# A nanobody at the edge of an ACT domain

Our starting design is a 126-residue nanobody, modelled against an ACT domain-containing protein from a Gemmatimonadales bacterium.

Target sequence: MHAQYTVTALTEKENSSFLRLISAMGRHRIAIESYACSTSRSGATYKHVLTVRARPEGMRRAVKQIGGYVGVLGICYRGLEENANSEKAG

Starting design: EVQLVESGGGLVQPGGSLRLSCAASGRTISDYISAWFRQAPGQEREFVAGISRGDGLTLYADSVRGRFTNSRDNSKNTLYLQMNSLRAEDTAVYYCAAFKTEWYGVFKNPKAYDYWGQGTLVTVSS

Here is the predicted structure of the unmutated complex.
Amino acid sequence: MHAQYTVTALTEKENSSFLRLISAMGRHRIAIESYACSTSRSGATYKHVLTVRARPEGMRRAVKQIGGYVGVLGICYRGLEENANSEKAG
Amino acid sequence: EVQLVESGGGLVQPGGSLRLSCAASGRTISDYISAWFRQAPGQEREFVAGISRGDGLTLYADSVRGRFTNSRDNSKNTLYLQMNSLRAEDTAVYYCAAFKTEWYGVFKNPKAYDYWGQGTLVTVSS
């Protein structure tokens, strides 16, 4: 069962964590629906915000892998929906 | 809000083990992202291990991966750090820390954490 998540990762500005982040998502079969990157409020880090679809166990494994990377200062996520077939607004 | 008290530190030989506890009171610790940090004399606080709210997903610093295990016992509102195969470089004051959030995950930056214990000293020495 796939769910939709928002993922936020905070990284150092001087590494290639973007490429590792995207590769980890692909490795764990996580579909990226959107990606945005901005400089953090301190100016010292990048803030990466993604919307993804993934199985819950794949999401946890990806977050665990990404969280262990050099230059990743933090990673967090939360669910948006868990129903792949919900009737919704629109 | 939440109060954190570390215990279980002490003197141990290289190769030995210790189990640290962080008793939480005032609030339910599983609503918090929590982490263990350590600080050796003359050094900045260093991330050791973290545990996500709710689901208990854990992360470790490279220097302790495979040797340390962190966990949470929700029935006792307590965090644990099992430290095995201890080395001289593990000597430090160990702190538990927490911040409340609706998110799951872990942060390695001490500045992310609002609540801190007073620390427990671990000395690894022959």

Every structure and every effect on binding here comes from computation, not experiment. Numbering runs sequentially along each chain, with no antibody scheme.

Let's see how the design sits. Its CDR3 runs along a target strand, with binder Y104, V106 and K108 making backbone hydrogen bonds to target Y77, I75 and L73, respectively. Binder W103 lies against target T6, C76, Y77 and R78, and binder E102 forms a salt bridge with that R78. CDR2 covers the neighbouring helix, where binder D55, L57 and L59 meet target R60, V63, K64 and G67.

We make each variant from the running best, which to begin with is this design.

## 1. F107->P

Seemingly, the F107->P variant's predicted affinity is far lower than that of the running best. Binder F107 rests against target G74 and C76, between two CDR3 residues that pair with the strand. With proline, the model finds no reliable placement. Proline restricts the backbone and has no amide hydrogen, so it probably disrupts the extended shape that pairing needs.

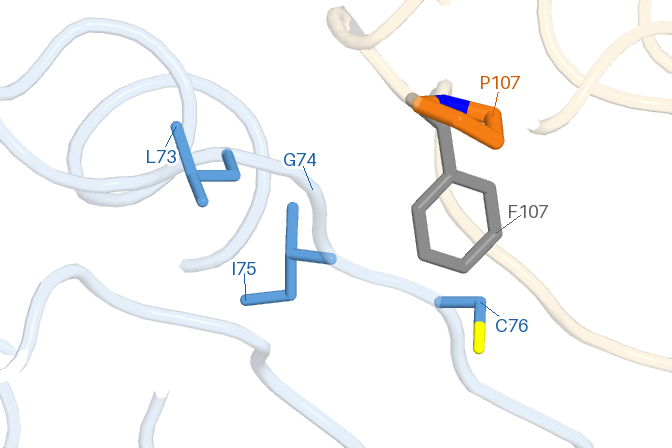
F107->P laid onto the earlier pose near target G74 and C76, with the old side chain gray, the new one orange and target residues blue. Dashes in these pictures mark polar contacts in a single prediction; some don't hold up in repeat predictions, and the text doesn't count them.

## 2. G105->D

The G105->D mutant should bind much less avidly than the running best. Binder G105, in CDR3, only grazes target I75 and C76, yet aspartate leaves the pose uncertain. A glycine with little contact can still matter: there may be no room for a side chain, or the loop may need glycine's unusual backbone angles.

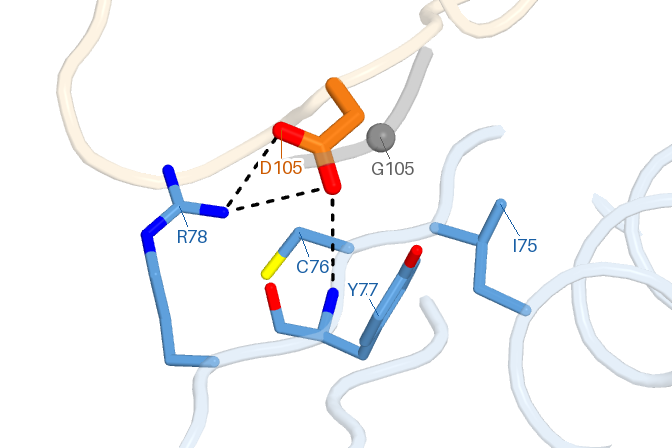
G105->D beside target I75, C76, Y77 and R78.

## 3. L57->I

If L57->I is introduced, the computed verdict for binding is essentially no change. In CDR2, the binder's leucine lies against target R60 and V63, while isoleucine meets R60 and Y77. One hydrophobic side chain apparently stands in for another of the same size. With nothing gained, we keep leucine.

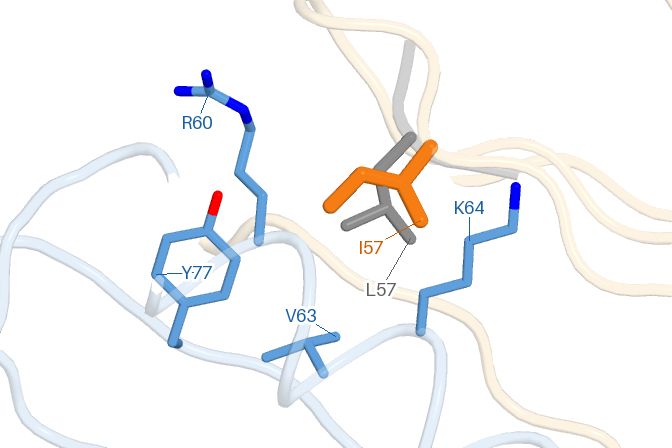
L57->I among target R60, V63, K64 and Y77.

## 4. L57->D

The L57->D variant's predicted affinity is lower than that of the running best. The binder's new aspartate forms a salt bridge with target R60 and touches K64, which sounds attractive on a positively charged helix. But the contact with target V63 goes, binder D55 loses its hydrogen bond to target Y77, and binder L59 comes away from K64. Taken with the isoleucine result, this suggests that hydrophobic cover is worth more here than a charge pair.

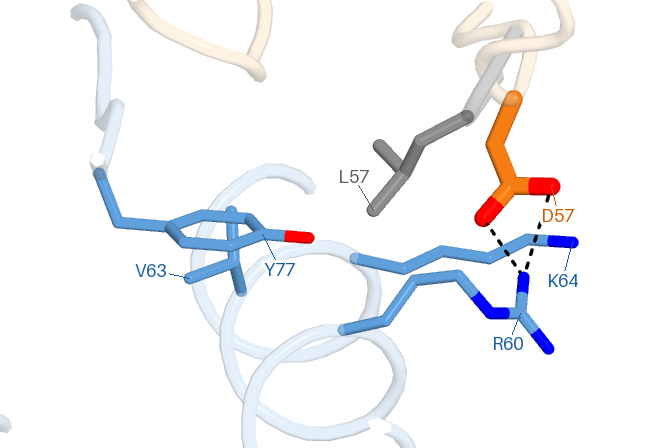
L57->D with target R60, V63, K64 and Y77.

## 5. Y104->W

The Y104->W mutant should bind far less avidly than the running best. Binder Y104 engages target Y77 both by packing and through a backbone hydrogen bond. Tryptophan could in principle do the same, but no dependable pose emerges. Perhaps its larger ring cannot fit while the backbones stay paired.

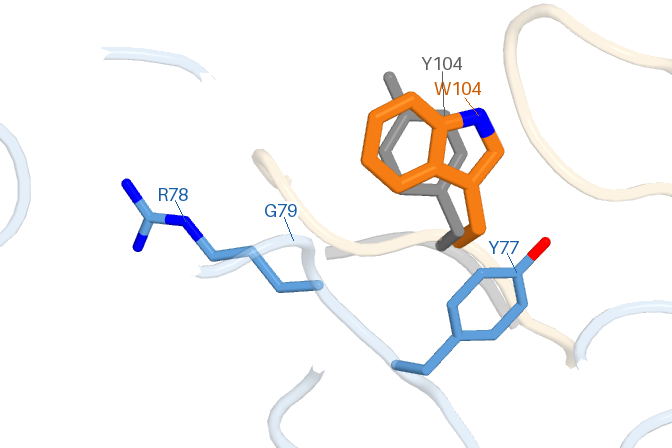
Y104->W next to target Y77, R78 and G79.

## 6. S34->M + F99->V + D114->S

With S34->M + F99->V + D114->S, the computed verdict for binding is impairment. Binder position 34 is in CDR1 and the other two are in CDR3, and none keeps steady contact with the target before or after. Elsewhere, binder D55 loses its hydrogen bond to target Y77. The edits may shift the loops indirectly, but we cannot say which is responsible.

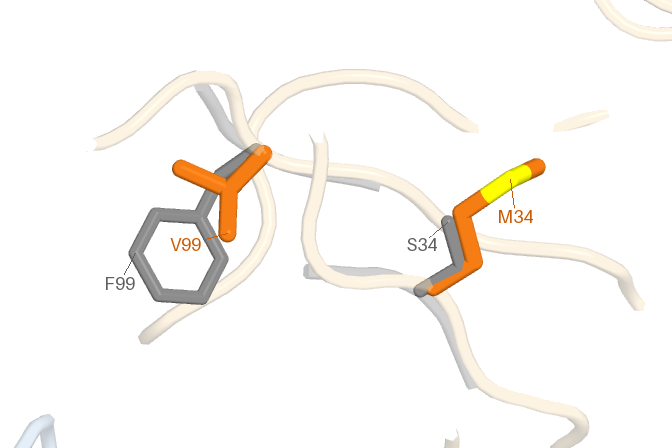
S34->M + F99->V, with the old binder laid onto the new pose and no target residue close enough to draw.

## 7. G105->Y

The G105->Y variant's affinity appears, in the model, far lower than that of the running best. The binder's glycine skims target I75 and C76, whereas tyrosine gives no trustworthy pose. A small charged residue and a large aromatic one have now fared alike, which suggests that the trouble is having a side chain here at all.

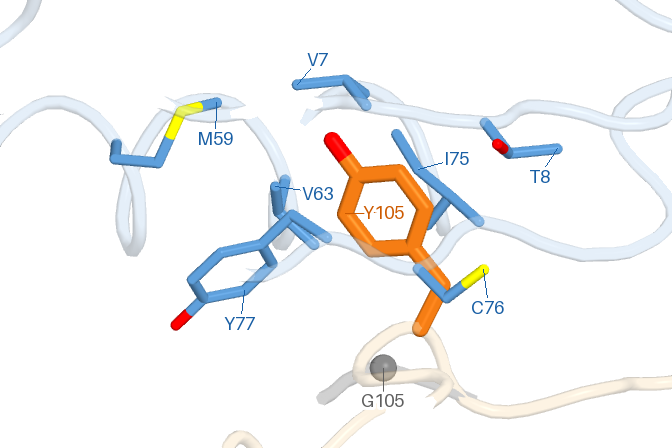
G105->Y laid onto the earlier pose, near target V63, I75, C76 and Y77.

## 8. I33->G + E102->D + D114->S

The I33->G + E102->D + D114->S mutant should bind less avidly than the running best. Of these binder residues, only E102 has a steady partner, target R78, and the variant's pose is unresolved. Aspartate keeps the charge but shortens the reach, which could strain the salt bridge. Glycine at 33 could also loosen CDR1, and D114->S is present too, so the cause stays open.

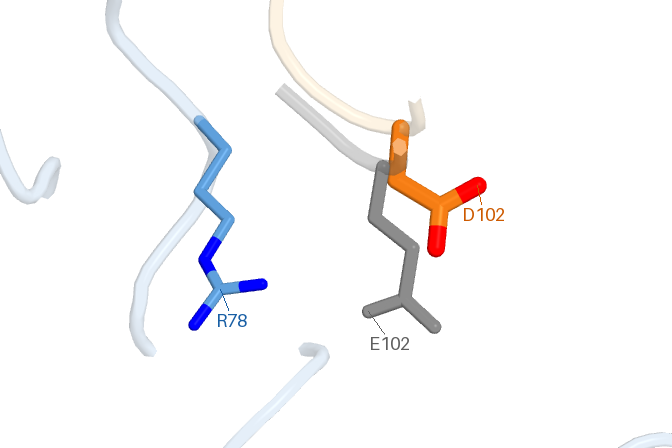
E102->D beside target R78.

## 9. Y104->F + G105->H + F107->M

If Y104->F + G105->H + F107->M is introduced, the predicted verdict is severe impairment. These CDR3 positions face the target strand from G74 to Y77, and the edited binder cannot be placed with confidence. Replacing G105 might be enough, given the single edits there. We therefore learn little about phenylalanine at 104 or methionine at 107.

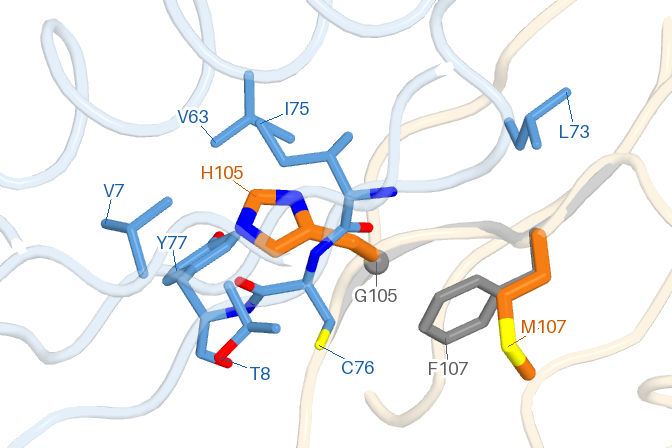
G105->H + F107->M laid onto the earlier pose, near target L73, I75, C76 and Y77.

## 10. D55->S + Y104->P + G105->Y

The D55->S + Y104->P + G105->Y variant's expected affinity is far below that of the running best. Binder D55 touches target R60 and hydrogen-bonds to Y77, which binder Y104 also holds. After the edits, no convincing pose remains. G105->Y is very damaging alone, and proline may further disturb the strand pairing, so we cannot read the effect of D55->S.

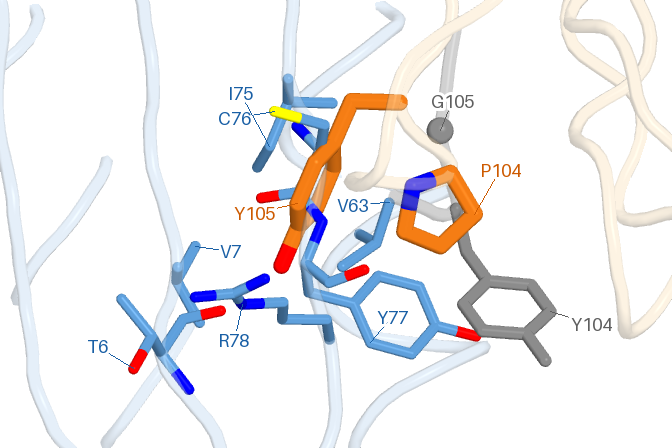
Y104->P + G105->Y laid onto the earlier pose, near target I75, C76, Y77 and R78.

## 11. K108->W

The K108->W mutant should bind much less avidly than the running best. Binder K108 pairs with target L73, lies against it, and hydrogen-bonds to the backbone of G67 and V72 where the helix gives way to a loop. Lysine's slender chain and positive tip suit the exposed carbonyls at a helix end. Tryptophan has neither feature, which may be why the model cannot settle on a pose.

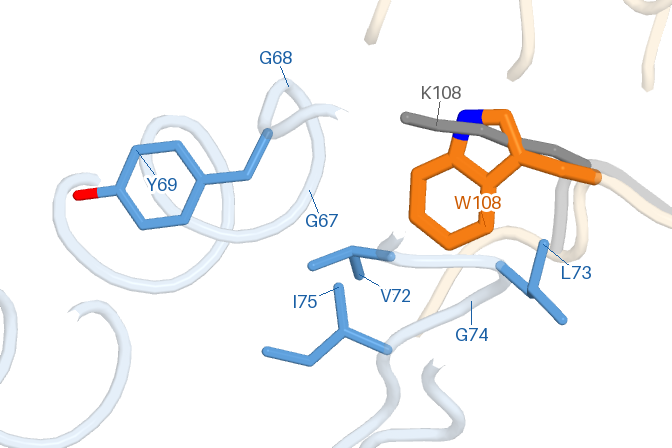
K108->W laid onto the earlier pose, near target G67, Y69, V72 and L73.

## 12. N109->S

If N109->S is introduced, the computed verdict for binding is improvement. At this CDR3 position, both asparagine and serine merely brush target L73, so the contacts don't explain the gain. The smaller residue might help the loop settle beside binder K108. We carry N109->S forward in the new running best.

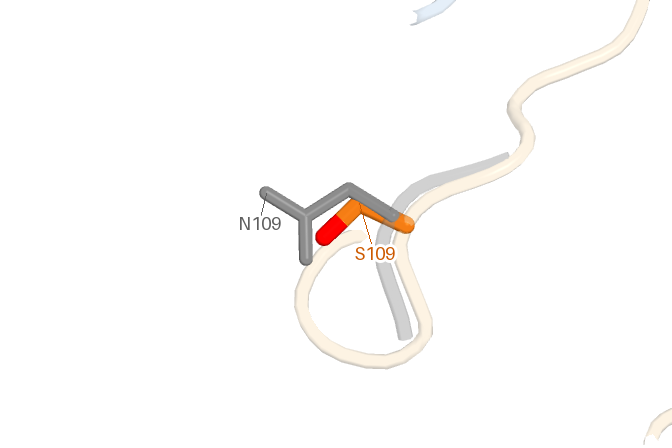
N109->S, with no target residue close enough to draw.

## 13. K108->V

Seemingly, the K108->V variant's predicted affinity is far lower than that of the running best. In that design, the binder's lysine hydrogen-bonds to the backbone of target G67, Y69 and V72, and still pairs with L73. Valine generally suits strands, yet here the pose becomes unreliable. It is short and nonpolar, so it presumably cannot stand in for the lysine's tip.

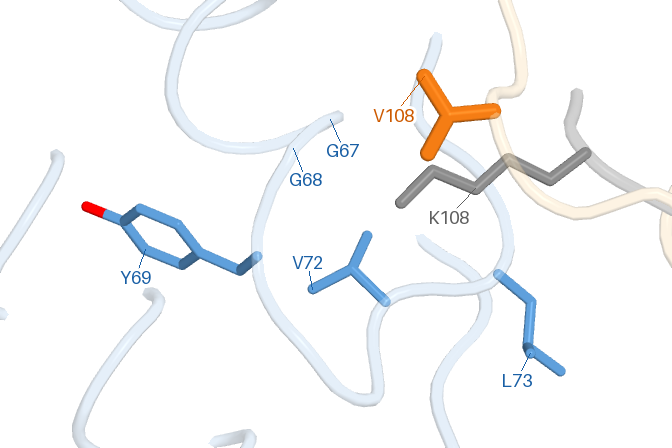
K108->V facing target G67, G68, Y69, V72 and L73.

## 14. T58->A + F107->I + D114->N

The T58->A + F107->I + D114->N mutant should bind more avidly than the running best. Binder position 58, in CDR2, only grazes target K64 either way, and position 114 still has no steady contact. At 107, isoleucine keeps the contact with target C76 but gives up G74. Its branched side chain favors an extended backbone, which could help, though no edit can be credited alone. All three go forward in the running best.

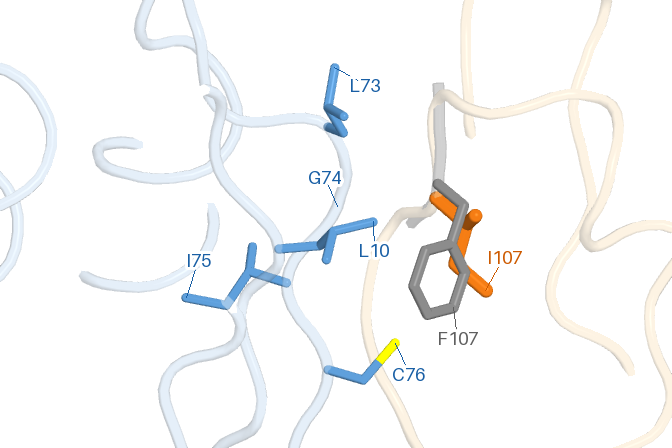
F107->I near target L10, G74, I75 and C76.

## 15. V106->F

With V106->F, the predicted verdict for binding is improvement. The binder's valine contributes a backbone hydrogen bond to target I75. Phenylalanine keeps that bond and also reaches V63 and K64 on the target helix, while binder A58 gains a backbone hydrogen bond to K64. The ring probably fills space that valine leaves open, letting one residue engage both strand and helix. This variant becomes the running best.

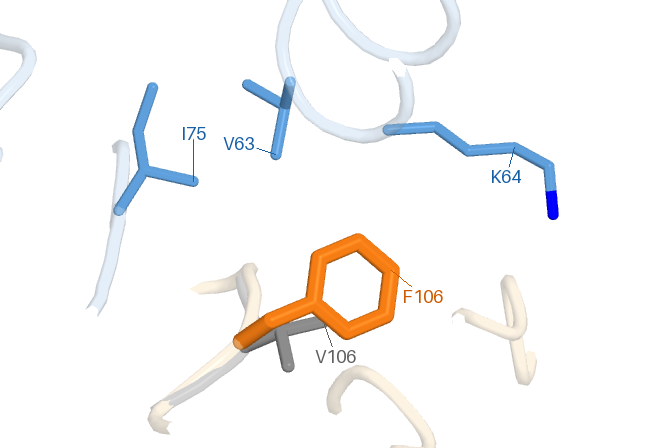
V106->F with target V63, K64 and I75.

## 16. I33->L + A58->R + F106->Y

The I33->L + A58->R + F106->Y variant's computed affinity is lower than that of the running best. Binder position 33 stays in faint contact with target C76, and tyrosine at 106 keeps the phenylalanine's contacts. The visible loss is at binder position 58, where arginine no longer makes the backbone hydrogen bond to target K64. Repulsion between those positive charges is plausible, but so is a cost for burying the tyrosine's hydroxyl, and this variant cannot separate them.

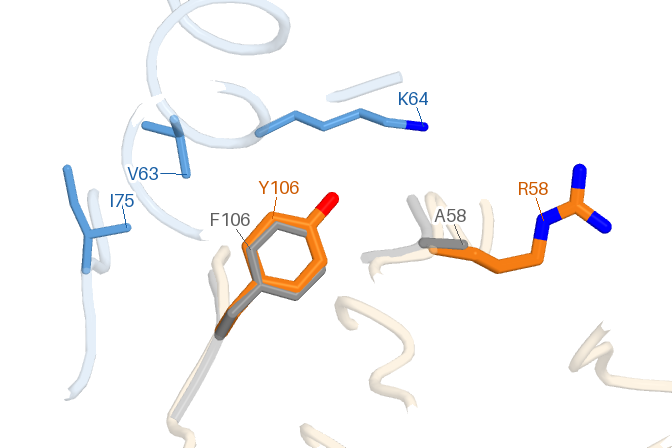
A58->R + F106->Y beside target V63, K64 and I75.

## 17. K108->G

The K108->G mutant should bind far less avidly than the running best. The binder's glycine keeps the backbone bond to target L73, but the packing there and the hydrogen bonds to G67, Y69 and V72 disappear. Binder F106 also loses touch with target K64. Backbone pairing alone seems insufficient: large, small or absent, every replacement side chain lacks the lysine's long reach and charged tip.

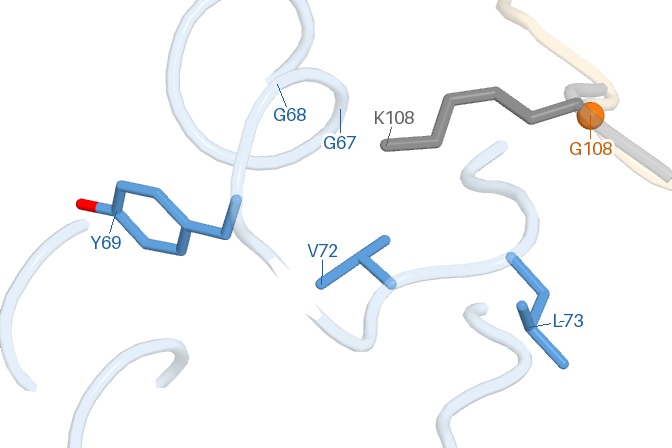
K108->G near target G67, Y69, V72 and L73.

## What this target wants from a binder

The best design overall is variant 15, which carries T58->A + V106->F + F107->I + N109->S + D114->N. It is predicted to bind far better than the start, with a confidently modelled interface.

Final design: EVQLVESGGGLVQPGGSLRLSCAASGRTISDYISAWFRQAPGQEREFVAGISRGDGLALYADSVRGRFTNSRDNSKNTLYLQMNSLRAEDTAVYYCAAFKTEWYGFIKSPKAYNYWGQGTLVTVSS

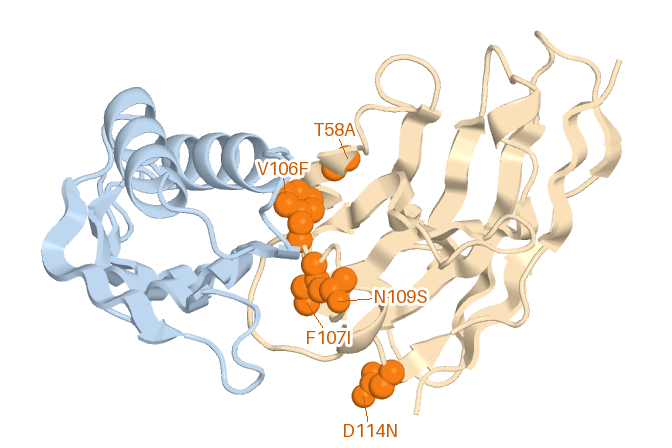
The whole final complex, with the target pale blue, the binder pale orange and side chains that differ from the start as orange spheres.

The predictions favor a CDR3 that pairs with the target strand through binder positions 104, 106 and 108. They favor tyrosine at 104 against target Y77, glycine at 105, and phenylalanine at 106 reaching target V63 and K64. Position 107 accepts hydrophobic phenylalanine or isoleucine over target C76. Lysine at 108 anchors the end of the target helix, and serine is preferred to asparagine at 109. Binder W103 and the salt bridge from E102 to target R78 persist, though neither is tested alone.

Along the helix, the favored CDR2 has leucine or isoleucine at 57, leucine at 59, alanine at 58 with its backbone bonded to target K64, and D55 forming a salt bridge with target R60.

The predictions argue against a side chain at binder position 105, proline in the pairing segment, tryptophan at 104 and any of the tested replacements for K108. They also disfavor trading the hydrophobic residue at 57 for an acid, even when that buys a salt bridge.